An antibody Fv against chicken ARHGAP19

The surface covered by this antibody was a mostly helical patch of Rho GTPase-activating protein 19 (ARHGAP19) from Gallus gallus, rich in lysines and glutamines, with a tyrosine and a few acidic residues among them. All structures were computer models, and every effect on binding was predicted from them rather than measured.

Target sequence: MSLKRKEKGVVFGSPLTEEGIAQVSQLIEYLHKNLRAEGLFRVPGNSIRQQILKDALNSGTDIDLDSGEFHSNDVATLLKMFLGELPEPLLTHKHFHAHLKIADLTLFDEKGNKTSTPDKERQIEALQLLFLILPAPNRSLLKLLLDLLYQTAKKQDKNKMSAHNLALMFAPHILWPRNVTANDLQENITKLNNGVTFMIKHSQKLF

Starting heavy-chain and light-chain variable domains: VH: EVQLVQSGAEVKKPGESLKISCKGSGYSFVSYWIEWVRQMPGKGLEWMGRIFPYDEDTKYEKNFKGQVTISADKSISTAYLQWSSLKASDTAMYYCARQGWDYYFDYWGQGTLVTVSS VL: EIVLTQSPGTLSLSPGERATLSCRSSQSLLHSEGKTYLHWYQQKPGQAPRLLIYEVSNRFSGIPDRFSGSGSGTDFTLTISRLEPEDFAVYYCMQGTHYPLTFGGGTKVEIK

Predicted complex (target, then binder):
Amino acid sequence: MSLKRKEKGVVFGSPLTEEGIAQVSQLIEYLHKNLRAEGLFRVPGNSIRQQILKDALNSGTDIDLDSGEFHSNDVATLLKMFLGELPEPLLTHKHFHAHLKIADLTLFDEKGNKTSTPDKERQIEALQLLFLILPAPNRSLLKLLLDLLYQTAKKQDKNKMSAHNLALMFAPHILWPRNVTANDLQENITKLNNGVTFMIKHSQKLF
Amino acid sequence: EVQLVQSGAEVKKPGESLKISCKGSGYSFVSYWIEWVRQMPGKGLEWMGRIFPYDEDTKYEKNFKGQVTISADKSISTAYLQWSSLKASDTAMYYCARQGWDYYFDYWGQGTLVTVSS
Amino acid sequence: EIVLTQSPGTLSLSPGERATLSCRSSQSLLHSEGKTYLHWYQQKPGQAPRLLIYEVSNRFSGIPDRFSGSGSGTDFTLTISRLEPEDFAVYYCMQGTHYPLTFGGGTKVEIK
């Protein structure tokens, strides 16, 4: 698989466009062929090789990902960097608190006490609605991302990456508040991770 | 609703080949592991192996490796269990099941009885 | 590899009685990520197995609350608080923590 780009322009740190999605889609396609790599998305790649890839994407230089020069961890780390460097999170600032409330939709036990078990039907319905109102580029990339993470989690016996582990790695790169404070992140990190875990596990029903 | 529908019962002689099927509906077939389970007459359940239809990633329990072939045709949402040369000891009920999260089998086919006798 | 030993082999009871079924594993079923992948299935005569309990104690959708599971490590229990006529069946435990996946030998619950 080769990285190919017909239009020149900075991809990292820029607002998400259809051209940016096309570039990132090539990374995602490569990763679909490497789902068996142990620690995928958790084990960092080589920083020098990652910078080469990043520079190539930003300059439009062709790179052959299948050349043997790069490792799947280089590409996986680059995908996380792309998402985290967007000017606005993939899931948008506007919906930050909505995602917290959705993740808190859990079942009650026979005594009426709230549990940690997700209310599957209510969470699916709420997420379907939120995803429909995302900007079109965001929704398109989110689908590609969640499909990739779903497939990765289904091979956790080989790659050692559960849906929860993937959520830990990706949540901070796709959802953060407009005014970031340490208290906001600490108070809500468990709910954010649980919400992204749910998105990964149920991605087949969310689009 | 999720359904797994298996092919009908088979009566075969030793040495014959056989391919039985498991068709999934009501869900994204390619996105779930399909498991195969044998139950010999009057006996318990034995895990045989599994396939992920999206990329045909396949795993076998060691005693079944080389004895059966697990495959899938994702265009028709169907998984298969196949023997090239049946033995009398292959007489059993064969189930397919879908793996949910956390390694449990949430939906099962109705079973295919395979009888191998002279 | 992992042997699951179910006891008793046969449990003869009347409707309305409490059934207690044991599953003992040759090794701990606690996975390194902190979950215990021990599951229970019911198989009625002439039917496919169906999932009752997953991850030790969670009832699957549509399973009556008279079914409960408990245990940890190597020792697990399925309890049927009040047997109904439709509960007379064979019950299997299964573990998913260790490769390969293995089933217990089953406990037959039958009418006394």

Residues were numbered sequentially along each chain, not by an antibody convention. At the start, heavy-chain Ser31 rested on target Tyr150, while heavy-chain Phe52 and Trp101 both lay against target Lys154 and its neighbours. Heavy-chain Asp55 and Asp57 paired with target Lys155, and light-chain Glu33 reached target Gln156. This design served as the current lead until a variant outranked it.

The first replacement, heavy-chain p.Ser31Trp in CDR-H1, was a large predicted loss for binding. Serine had touched target Tyr150 and hydrogen-bonded to it through its own backbone. With tryptophan, the antibody could not be placed reliably, so no new contacts could be read. Probably the largest amino acid did not fit where the loop ran so close to the target.

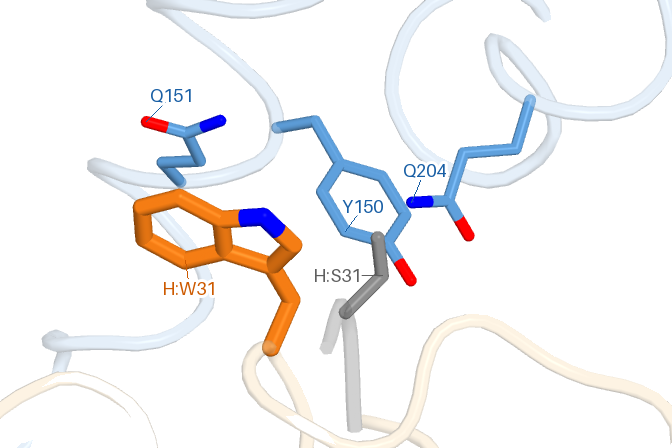
Heavy-chain p.Ser31Trp, with the old side chain in gray, the new one in orange, and target Tyr150, Gln151 and Gln204 in blue. Only one of the repeated predictions is pictured each time, with dashes for its possible hydrogen bonds; the description keeps to bonds found in a majority of the models.

The next design carried heavy-chain p.Ser31Thr/p.Asp102Glu, which on this prediction would make binding much weaker. Ser31 had been seated on target Tyr150, whereas Asp102, in CDR-H3, had only grazed target Lys201. Each replacement added just one carbon, yet the binding arrangement became uncertain. Threonine's branch may have crowded a tight site, but the two effects could not be separated.

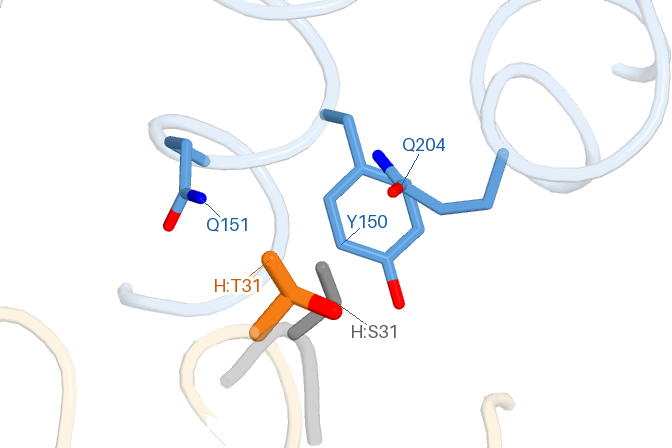
Heavy-chain p.Ser31Thr beside target Tyr150, Gln151 and Gln204.

Against the current lead, heavy-chain p.Ser31Thr/p.Trp33Lys was computed to bind far more weakly. Besides altering the serine at target Tyr150, it removed a tryptophan that had hydrogen-bonded to the backbone of target Lys154, and no dependable complex emerged. A positive charge near target lysines was a plausible liability, although the threonine, shared with the previous design, could equally have been responsible.

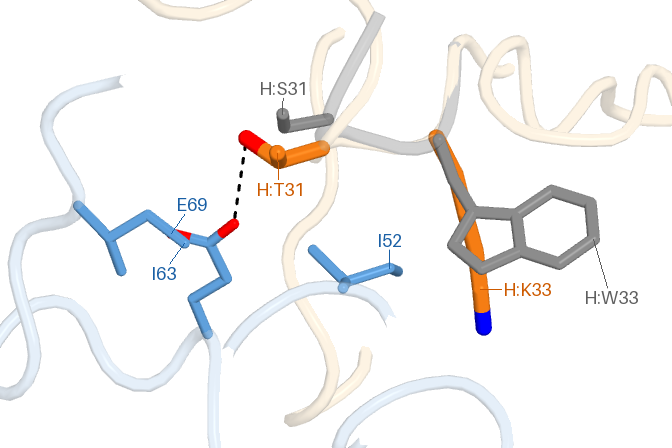
Heavy-chain p.Ser31Thr/p.Trp33Lys, with the old binder laid onto the new pose and target Ile52, Ile63 and Glu69 drawn.

Heavy-chain p.Val30Arg was a predicted gain for binding. Valine, in CDR-H1, had made no consistent contact, while the longer arginine just reached target Asp147. So light a touch explained little by itself, though attraction between the opposite charges may have helped. This design became the current lead, and Arg30 was carried forward.

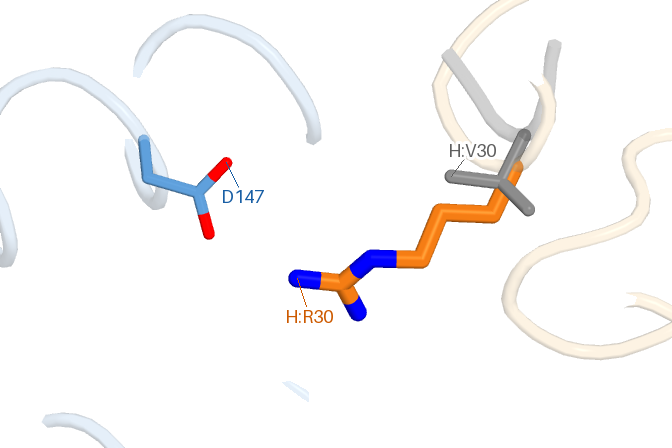
Heavy-chain p.Val30Arg beside target Asp147.

As modelled, heavy-chain p.Phe52Trp in CDR-H2 would make binding much weaker. Both rings lay against target Gln151, Lys154 and Lys155. Elsewhere, heavy-chain Tyr54 and Tyr103 lost hydrogen bonds to target His32 and Asp157, respectively, while heavy-chain Arg30 and Lys59 gained salt bridges to target Asp147 and Asp157. The bulkier ring may have disturbed its surroundings, but this mixed exchange did not account for the size of the drop.

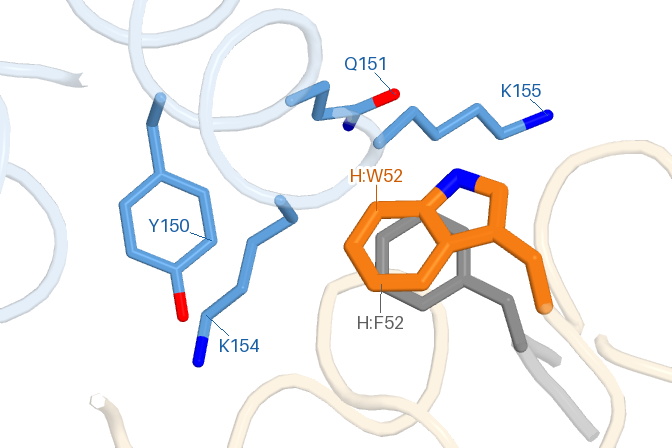
Heavy-chain p.Phe52Trp among target Tyr150, Gln151, Lys154 and Lys155.

Compared with the current lead, heavy-chain p.Asp55Asn was far weaker in predicted binding. This CDR-H2 aspartate had formed a salt bridge with target Lys155, and with asparagine the antibody had no trustworthy position. Because the two side chains were nearly the same size, the missing negative charge was the likeliest cause.

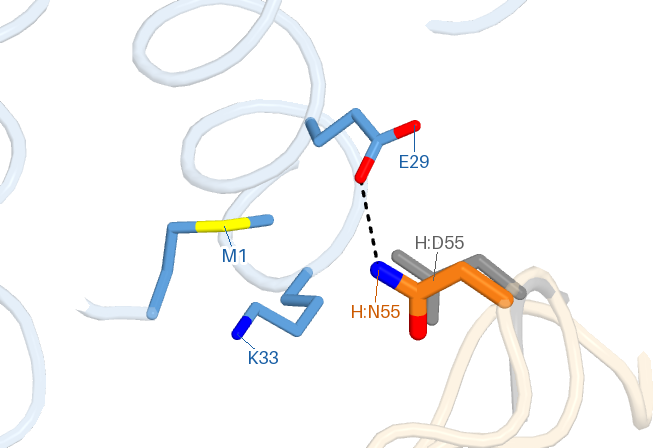
Heavy-chain p.Asp55Asn, with the old binder laid onto the new pose and target Met1, Glu29 and Lys33 drawn.

Heavy-chain p.Phe52Lys was a large computed loss for binding. Phenylalanine had offered a flat, nonpolar face to target Gln151, Lys154 and Lys155, a useful match because much of a lysine side chain is hydrocarbon. The replacement presumably gave up that packing and brought like charges together, though the resulting complex was too uncertain to show it.

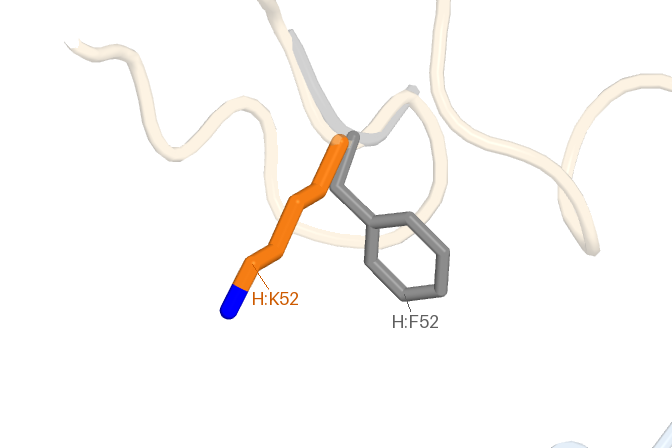
Heavy-chain p.Phe52Lys, with the old binder laid onto the new pose and no target residue near enough to draw.

On this prediction, heavy-chain p.Phe52Tyr would make binding much stronger. Tyrosine kept the ring's contacts with target Gln151, Lys154 and Lys155 and added a hydrogen bond to Gln151. Read alongside tryptophan and lysine, this suggested a site suited to a six-membered aromatic ring, with room for a hydroxyl at its tip. Tyr52 joined Arg30 in the current lead.

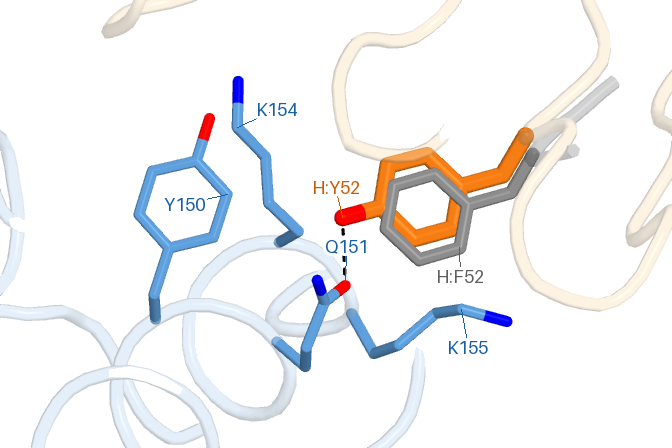
Heavy-chain p.Phe52Tyr among target Tyr150, Gln151, Lys154 and Lys155.

Set against that lead, light-chain p.Lys35Glu in CDR-L1 was predicted to bind more weakly. The original lysine had sat near target Lys201, so reversing its charge looked helpful on paper, but glutamate made only glancing contact and the antibody shifted. Heavy-chain Asp102 gained a salt bridge to target Lys120, among other new contacts, while heavy-chain Ser31 and Tyr52 lost their packing against target Tyr150 and Gln151, respectively. The shift may have cost more than relieving the repulsion returned.

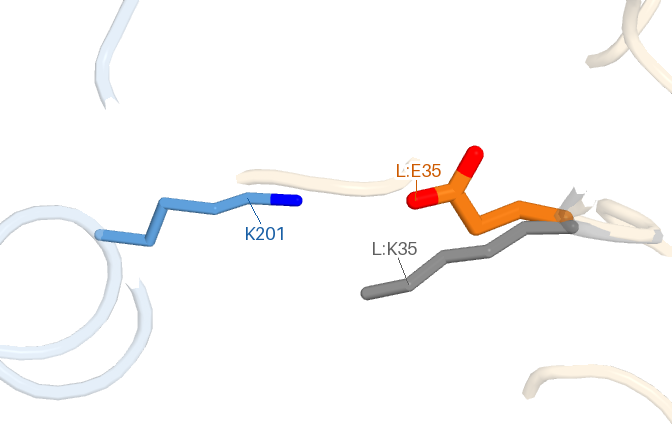
Light-chain p.Lys35Glu near target Lys201, with the old binder laid onto the new pose.

Heavy-chain p.Gly100Met in CDR-H3 was roughly binding-neutral in the prediction. Glycine had scarcely met target Lys154. Methionine made a backbone hydrogen bond to it and settled against target Tyr150, His202 and Gln204. Elsewhere, heavy-chain Tyr54 gained a hydrogen bond to the backbone of target His32, and light-chain Glu33 lost its bond to target Gln156. The extra packing brought no evident net benefit, and the lead was unchanged.

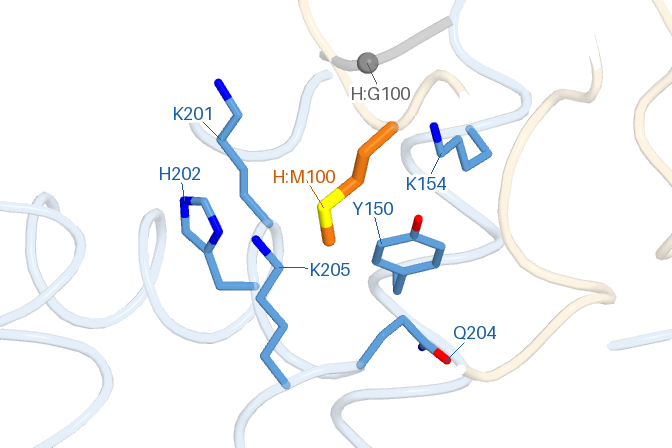
Heavy-chain p.Gly100Met among target Tyr150, Lys154, His202 and Gln204.

At the same position, heavy-chain p.Gly100Glu was expected to make binding stronger. Glutamate also turned glycine's faint contact with target Lys154 into a backbone hydrogen bond, and it further hydrogen-bonded to target Tyr150. Since methionine had made the backbone bond without a gain, the advantage probably came from the bond to Tyr150 or from placing a negative charge among target lysines. Glu100 entered the current lead.

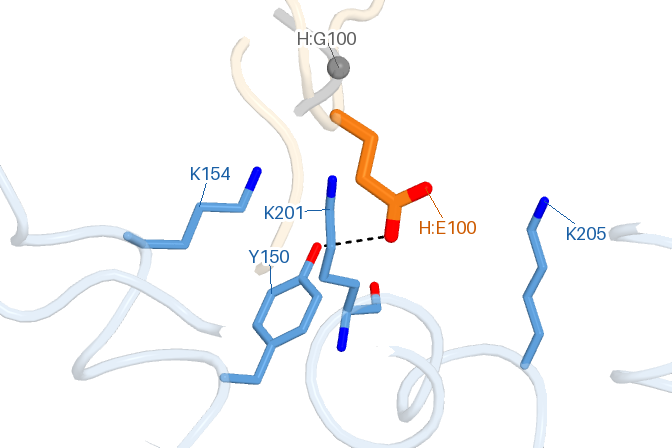
Heavy-chain p.Gly100Glu among target Tyr150, Lys154, Lys201 and Lys205.

Relative to this lead, heavy-chain p.Tyr54His in CDR-H2 gave weaker modelled binding. Tyrosine had lain across target His32, Leu35 and Gln151, hydrogen-bonding to both the side chain and backbone of His32. Histidine kept only the Gln151 contact, apparently being too short to span the site. Heavy-chain Ser28 and Ser31 also lost hydrogen bonds to target Gln204, and heavy-chain Arg30 lost the salt bridge it had by then formed with target Asp147.

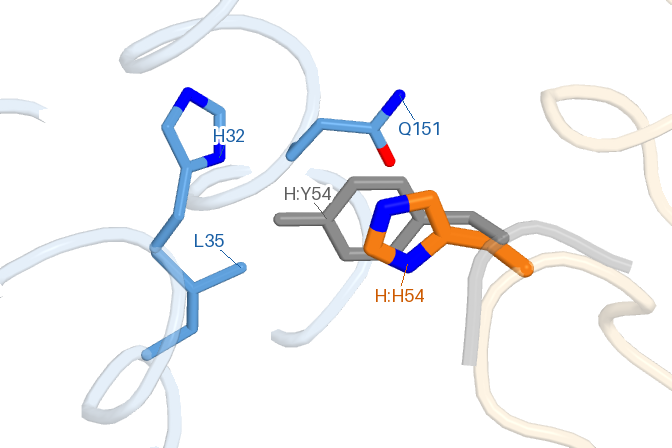
Heavy-chain p.Tyr54His beside target His32, Leu35 and Gln151.

Heavy-chain p.Trp101Gln in CDR-H3 was a large predicted loss for binding. Tryptophan had pressed against target Tyr150, Ala153, Lys154 and Lys201 and hydrogen-bonded to the Lys201 backbone. Glutamine preserved that bond but packed only against Lys201, which pointed to the broad ring surface as tryptophan's main contribution. Other contacts rearranged too, including loss of the bond from heavy-chain Glu100 to target Tyr150.

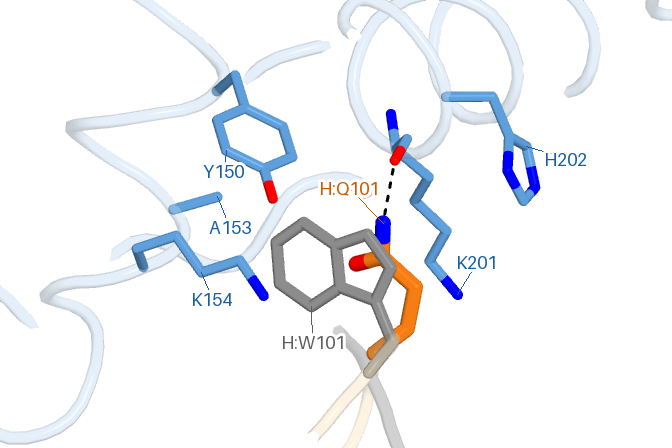
Heavy-chain p.Trp101Gln among target Tyr150, Ala153, Lys154 and Lys201.

As computed, light-chain p.Glu33Gln would leave binding about the same. Glutamate's hydrogen bond to target Gln156 gave way to a marginal touch, suggesting that this CDR-L1 bond contributed little, perhaps because water could satisfy the same groups. The current lead kept Glu33.

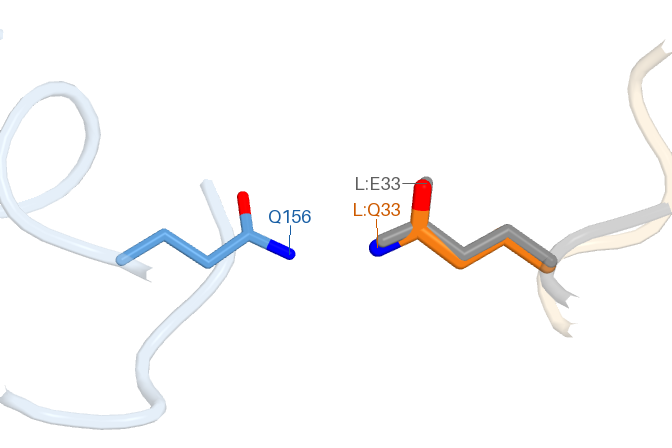
Light-chain p.Glu33Gln beside target Gln156.

The best design overall was heavy-chain p.Val30Arg/p.Phe52Tyr/p.Gly100Glu, with the light chain unchanged. It ranked far above the start in predicted binding, and its interface was modelled with confidence.

Final sequence: VH: EVQLVQSGAEVKKPGESLKISCKGSGYSFRSYWIEWVRQMPGKGLEWMGRIYPYDEDTKYEKNFKGQVTISADKSISTAYLQWSSLKASDTAMYYCARQEWDYYFDYWGQGTLVTVSS VL: EIVLTQSPGTLSLSPGERATLSCRSSQSLLHSEGKTYLHWYQQKPGQAPRLLIYEVSNRFSGIPDRFSGSGSGTDFTLTISRLEPEDFAVYYCMQGTHYPLTFGGGTKVEIK

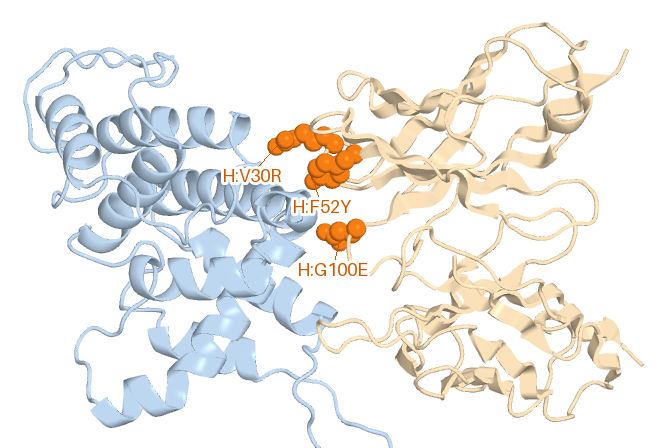
The whole final complex, with the target in pale blue, the binder in pale orange, and the side chains that differ from the start as orange spheres.

For this target, the predictions favored an interface carried by the heavy chain, with aromatic rings against the stretch from target Tyr150 to Lys155. Heavy-chain position 52 did best with tyrosine, which combined packing with a hydrogen bond, position 54 with a tyrosine reaching target His32, and position 101 with a broad tryptophan. Around the rings, they favored complementary charges and polar groups: heavy-chain Asp55 facing target Arg36 and Lys155, heavy-chain Arg30 facing target Asp147, and heavy-chain Glu100 bonded to target Tyr150.

The predictions argued against bulk at heavy-chain Ser31, tryptophan or lysine at heavy-chain position 52, neutralizing heavy-chain Asp55, and smaller side chains in place of heavy-chain Tyr54 or Trp101. Heavy-chain Trp33 and Asp102 were changed only alongside Ser31, so their own needs remained unresolved. Light-chain position 33 tolerated glutamine, while at light-chain position 35 the predictions favored lysine over glutamate, despite the like charge nearby.